Interviewer: The starting design is a 77-residue minibinder against a NIPSNAP protein from Micromonosporaceae.

The target sequence is: MITCVVHYTIDPGQIEAFERFARAWMRLVRRHGGVHHGYFLPAEGASDRAEALFSFESLAAYERYRTRFGTDPEFLAADRIRDESGCVLRYERTFMRPLLPAD

The binder starts as: SALEEFKASADRLADELSAGAPDEVKAAVRETVAEMPEELFLIAEGAGKSLEEALEAVRIFVESIVENGGKVYEDRQ

Co-folded model of the target and the binder:
Amino acid sequence: MITCVVHYTIDPGQIEAFERFARAWMRLVRRHGGVHHGYFLPAEGASDRAEALFSFESLAAYERYRTRFGTDPEFLAADRIRDESGCVLRYERTFMRPLLPAD
Amino acid sequence: SALEEFKASADRLADELSAGAPDEVKAAVRETVAEMPEELFLIAEGAGKSLEEALEAVRIFVESIVENGGKVYEDRQ
Repeated sequence: MITCVVHYTIDPGQIEAFERFARAWMRLVRRHGGVHHGYFLPAEGASDRAEALFSFESLAAYERYRTRFGTDPEFLAADRIRDESGCVLRYERTFMRPLLPAD
Repeated sequence: SALEEFKASADRLADELSAGAPDEVKAAVRETVAEMPEELFLIAEGAGKSLEEALEAVRIFVESIVENGGKVYEDRQ
């Protein structure tokens, strides 16, 4: 399993649009073979930072998900929310190795 | 080096997958294979994944480019 972490810089004035984008994207990750761990929004501290974490079984599974971005109508709809509102100013994506609790 | 061997494997795979494609599709594949395999190699090594799994990811992405007429998708999240 590999975890994708997305570090967002958002426009705080567009937080409602960012939430709509995030809800749509969580469904898309799940529909395309991923496990979404959630979006984490500003509460205290910097008002313009958000995090999203989601995992795939393999790099191949991640690439299969990514190949849908330009063709799947639901991905295109989520893109429009992000692009029309300007809610995402920047993002940085990194991969991390998950270390999960053992029973 | 293991990186150079992996890149050579990715190049050969990309050539095989795009062999029957139009010239513009081959160019898109070549552009992708110039950078993507090194990124996947580093991710696989850092995550403790096999290079065979990383090569499978190259295959998936290149096949997508060929299937979609040379369109290369951004990693927009």

How does it sit on the target?

Designer: Its third helix lies along the target helix that carries L59, E63 and R66. Its second helix touches target I2, L59 and F95, and its tail, ending in D75, R76 and Q77, reaches a patch of aromatic and charged target residues. Every structure and binding outcome here is computed, not measured.

Interviewer: What does I60Y do?

Designer: Binder I60, in the third helix, rests against target A60, E63 and R64. With tyrosine, predicted affinity decreases. The model cannot place this variant reliably, so it is only a guess that the ring is too bulky to fit between the helices.

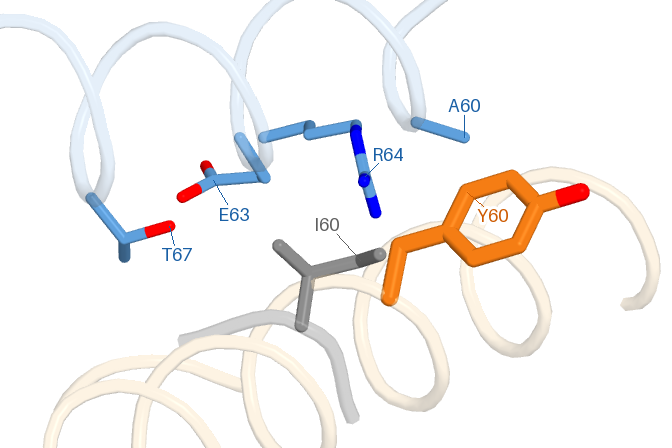
I60Y beside target A60, E63, R64 and T67, with the old side chain in gray, the new one in orange and target residues in blue. Here and below, any dashes link polar atoms that lie close in one sampled model; only those that persist from model to model count as bonds in the text.

Interviewer: And R76M, in the tail?

Designer: Binder R76 forms a salt bridge with target D83 while lying against the like-charged R82. The variant is less likely to bind, by the model, and has no dependable structure. Losing the bridge may cost more than relieving the repulsion gains.

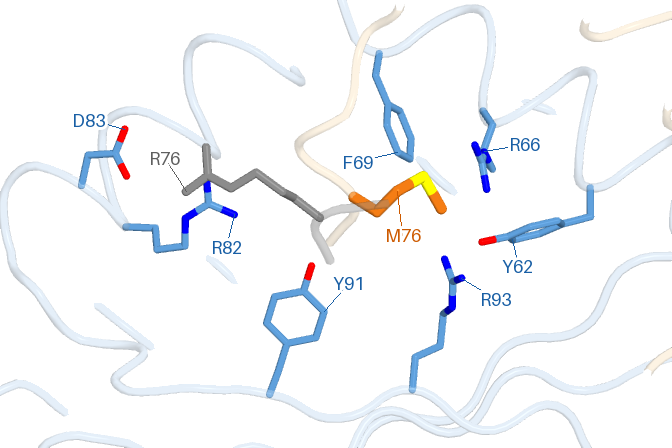
R76M with nearby target residues, including R82, D83 and Y91.

Interviewer: What about its neighbor, with Q77I?

Designer: Binder Q77 touches target V6, Y65 and F69, hydrogen bonds to W25, Y62 and Y65, and makes a backbone hydrogen bond to Y8. Isoleucine lowers predicted affinity. Its placement is uncertain, but its side chain cannot form hydrogen bonds as glutamine's amide does, which plausibly matters here.

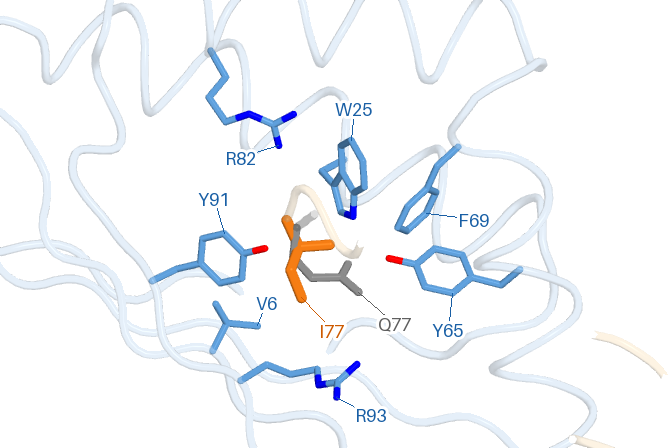
Q77I among target residues including V6, W25, Y65 and F69.

Interviewer: How does A57M fare?

Designer: Binder A57, on the third helix, meets target L59. The model rates the methionine variant less likely to bind and settles on no clear arrangement. Perhaps the helices approach too closely here for a long side chain.

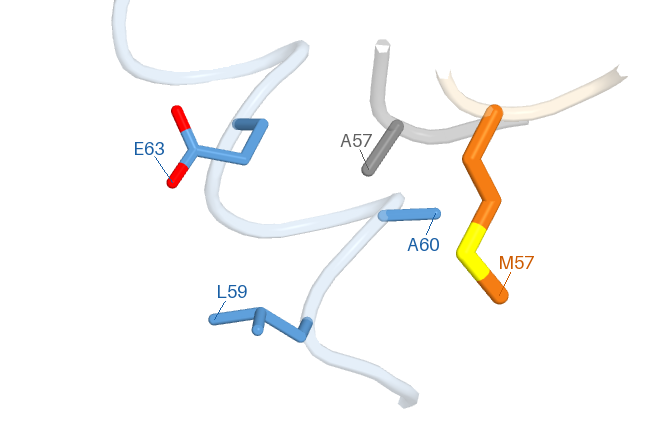
A57M next to target L59, A60 and E63.

Interviewer: What happens with D75L?

Designer: In the binder's tail, D75 hydrogen bonds to target Y62, leans on R66 and forms a salt bridge with R93. Predicted affinity decreases. The new contacts cannot be trusted, though leucine would presumably leave those polar groups without a partner.

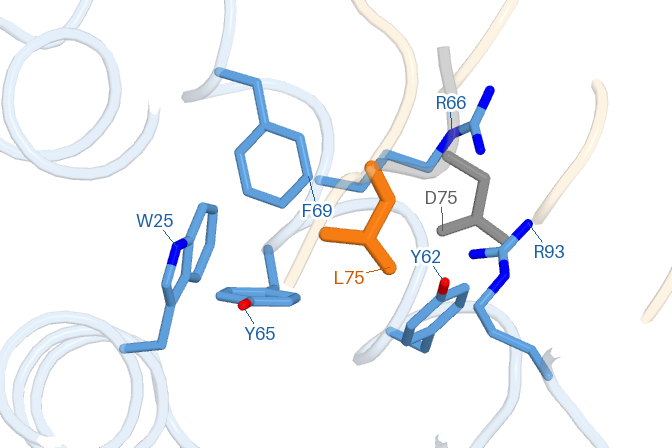
D75L with target residues including Y62, R66 and R93.

Interviewer: And D75Q at the same position?

Designer: This puts a longer, neutral amide in place of the carboxylate that engages target Y62 and R93. It too is less likely to bind, by the model. With no reliable complex to inspect, I cannot tell whether charge or length is responsible in this particular design.

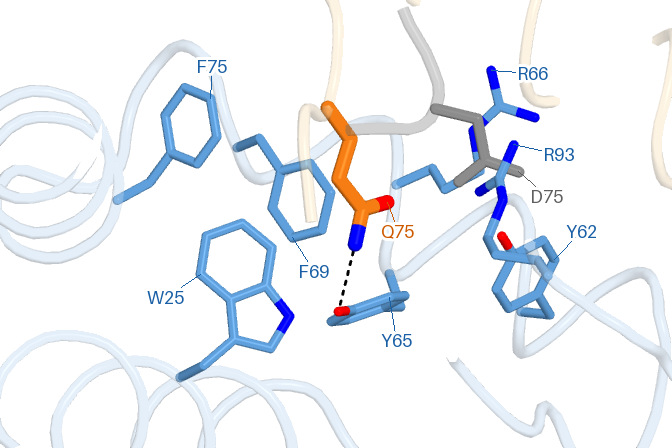
D75Q near target Y62, Y65, R66 and R93.

Interviewer: What does R76Y give?

Designer: It replaces the binder arginine beside target R82 and D83 with an aromatic ring, and predicted affinity falls. The binding geometry is unresolved. Tyrosine and methionine both lack the positive charge, which suggests that pairing with target D83 is useful.

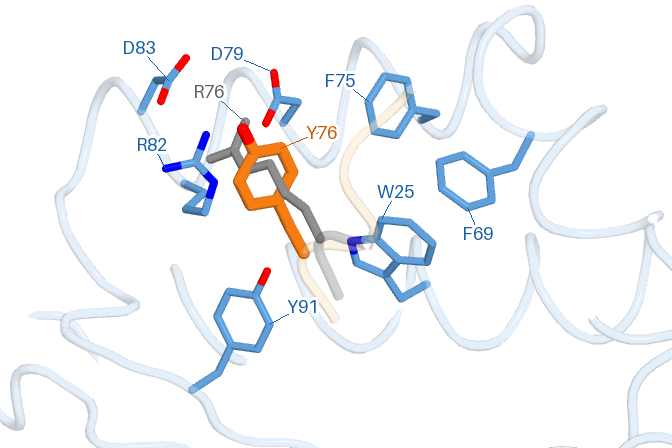
R76Y surrounded by target residues including D79, R82, D83 and Y91.

Interviewer: How about E53L?

Designer: Binder E53, early in the third helix, touches target S58 and hydrogen bonds to the backbone of L59. Leucine makes binding less likely in the model, which offers no convincing placement. A greasy side chain may suit the exposed backbone at the start of the target helix poorly. The starting design remains the current lead.

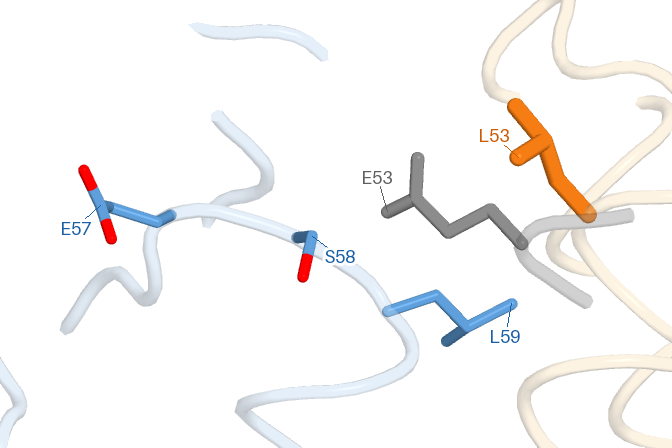
E53L beside target E57, S58 and L59.

Interviewer: What comes of F61R?

Designer: Binder F61, on the third helix, lies against target E63 and R66. With arginine, predicted affinity increases greatly. R61 keeps both contacts and adds a salt bridge to target E63, which probably outweighs the repulsion from nearby R66. Arginine's long stem can still pack while its tip supplies a charge that phenylalanine lacks. This variant becomes the current lead.

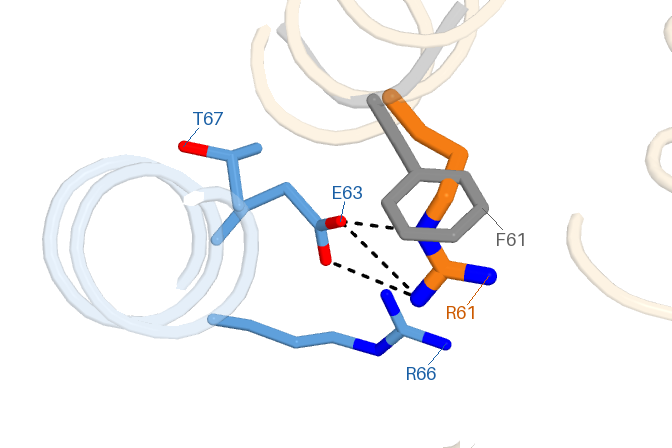
F61R facing target E63, R66 and T67.

Interviewer: With F61R carried forward, what does D75M do?

Designer: Here binder D75 contacts target Y62, R66 and R93 as before, and also has a backbone hydrogen bond to Y91. The variant is less likely to bind than the current lead, by the model. Methionine keeps the backbone bond and nestles against target Y62, R66 and F69, but loses the Y62 hydrogen bond and the R93 salt bridge. Extra packing apparently cannot replace those polar links.

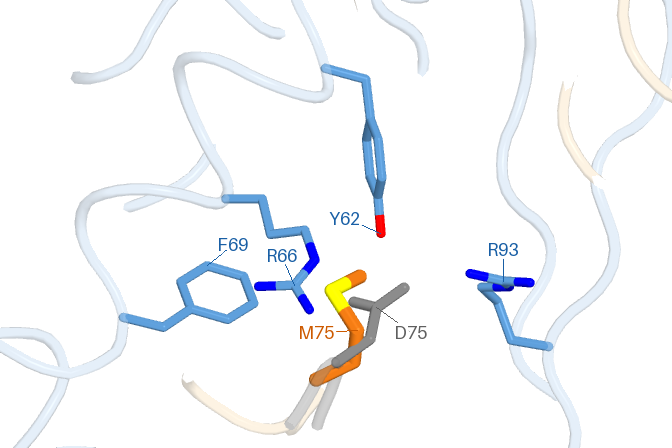
D75M among target Y62, R66, F69 and R93.

Interviewer: And I43F, on the second helix?

Designer: Binder I43 sits against target L59 and F95. Predicted affinity decreases with phenylalanine. The ring retains both contacts and reaches target I2, but binder E53 loses its hold on target S58 and the L59 backbone. The added bulk may shift the binder, so that a local gain costs contacts elsewhere.

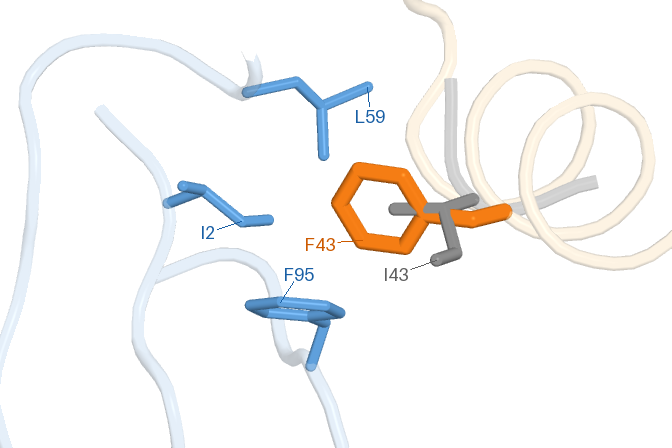
I43F against target I2, L59 and F95.

Interviewer: What is the effect of E53T?

Designer: This substitution removes the glutamate that meets target S58 and the L59 backbone, and predicted affinity is about unchanged. Threonine still touches S58, without the hydrogen bond. Meanwhile binder A57 gains contact with target E63, and binder Y73 parts from target T71. Glutamate's bond therefore seems dispensable when a small polar residue takes its place. The current lead keeps E53.

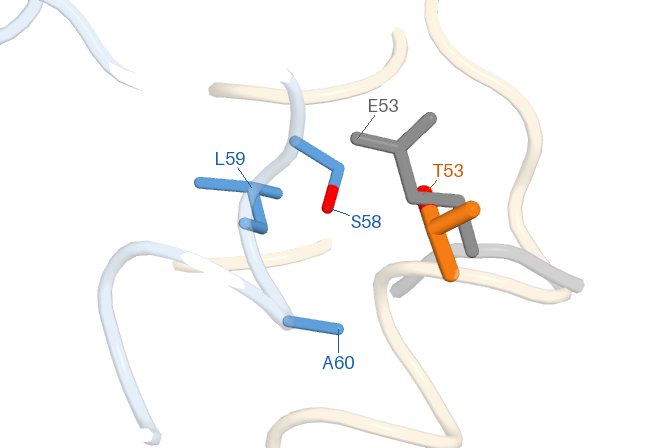
E53T alongside target S58, L59 and A60.

Interviewer: How does A47L compare?

Designer: Binder A47, on the second helix, only grazes target I2 and R97. By the model, the leucine variant is less likely to bind. It makes fuller contact with both, yet binder E53 loses its hydrogen bond to the target L59 backbone. As with I43F, enlarging this face may disturb how the third helix sits.

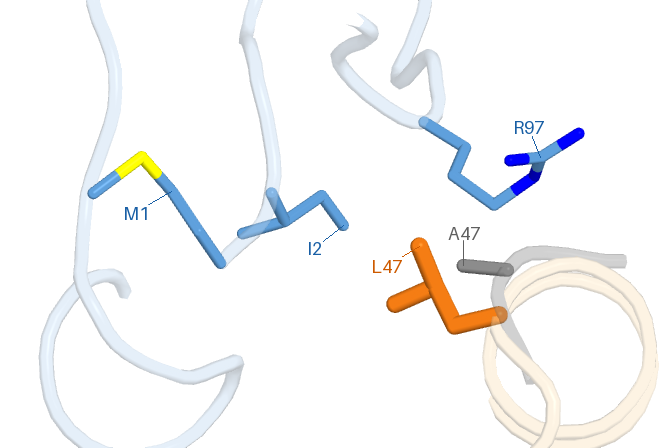
A47L near target M1, I2 and R97.

Interviewer: What about E53D?

Designer: It shortens the acidic side chain at target S58 and L59 by one carbon. Predicted affinity rises sharply. D53 lies against both residues and hydrogen bonds to the backbones of target L59 and A60. Binder K49 now touches target L59 and bonds to the E57 backbone, and binder A47 closes on target I2, although binder I43 leaves target L59.

The first turn of a helix has free backbone NH groups, and aspartate probably caps them while letting the binder sit closer. F61R/E53D becomes the current lead.

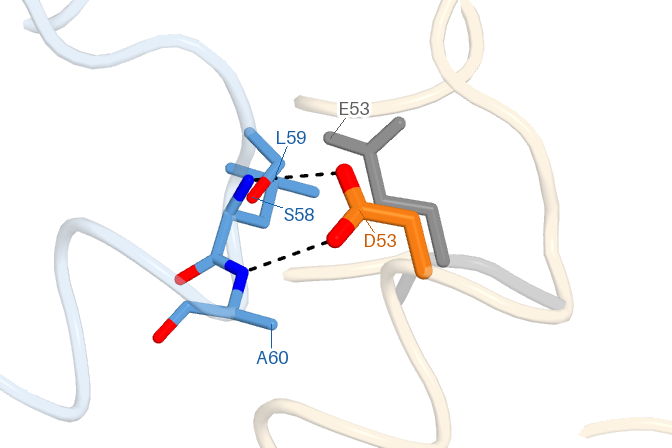
E53D with target S58, L59 and A60.

Interviewer: From there, what does I43V do?

Designer: Binder I43 now rests only on target F95. With valine, the design is about as likely to bind, by the model. The F95 contact survives, so isoleucine's extra carbon seems to add little. The substitution is not carried forward.

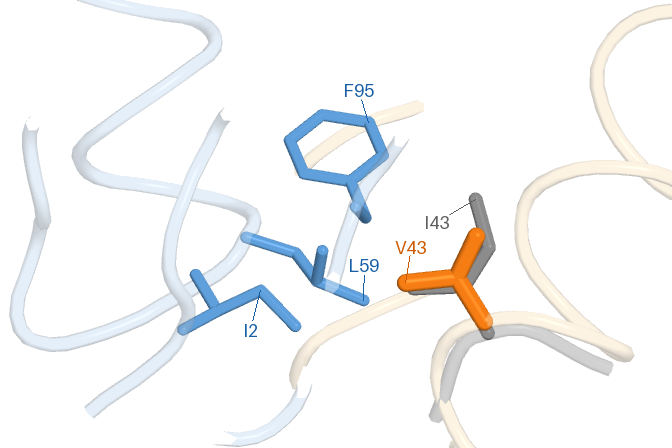
I43V beside target I2, L59 and F95.

Interviewer: And D75Q on this background?

Designer: In the current lead, binder D75 hydrogen bonds to target Y62 and forms salt bridges with R66 and R93. Predicted affinity holds roughly steady. Glutamine hydrogen bonds to target Y62 and R93, touches F69 and R93, and makes a backbone bond to Y91, while binder R76 gains contact with target D79. These may offset the lost bridges.

The same substitution lowers predicted affinity in the starting design, so tolerance appears to depend on the rest of the interface. D75 stays.

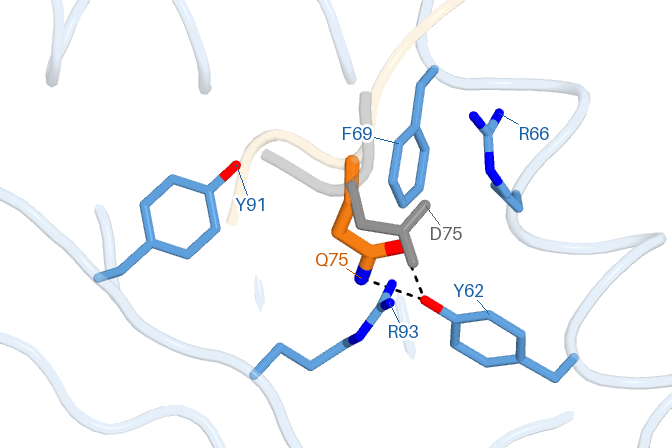
D75Q amid target Y62, R66, F69, Y91 and R93.

Interviewer: Which design is best overall?

Designer: F61R/E53D, which has a confidently predicted interface and is far more likely to bind than the start, by the model.

Its sequence is: SALEEFKASADRLADELSAGAPDEVKAAVRETVAEMPEELFLIAEGAGKSLEDALEAVRIRVESIVENGGKVYEDRQ

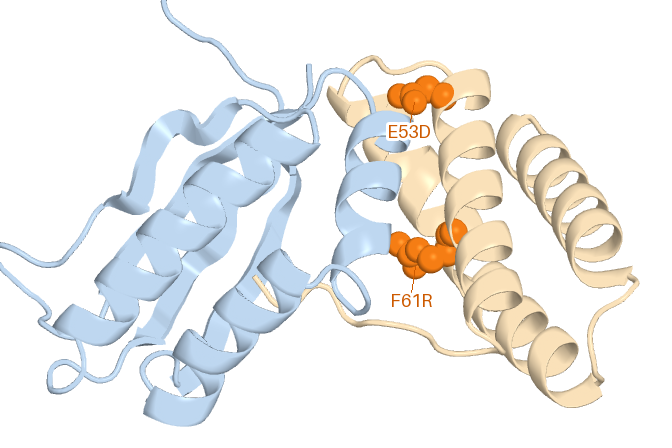
The whole final complex, with the target in pale blue, the binder in pale orange and the F61R/E53D side chains as orange spheres.

Interviewer: So what does this target want from a binder?

Designer: The predictions favor two polar anchors on the binder's third helix: aspartate at 53 for the backbone of target L59 and A60, and arginine at 61 for target E63. Between them, they prefer alanine to methionine at 57 and isoleucine to tyrosine at 60. On the second helix they favor modest hydrophobic side chains, with isoleucine or valine at 43 against target F95 and alanine at 47 against target I2.

In the tail, they favor arginine at 76 for target D83, glutamine at 77 for target Y62 and Y65, and aspartate at 75 for target Y62, R66 and R93. Glutamine at 75 is tolerated in the design with both anchors. They disfavor hydrophobic replacements at binder 53 and 75 through 77, and extra bulk at 43 or 47, even where it adds local contact.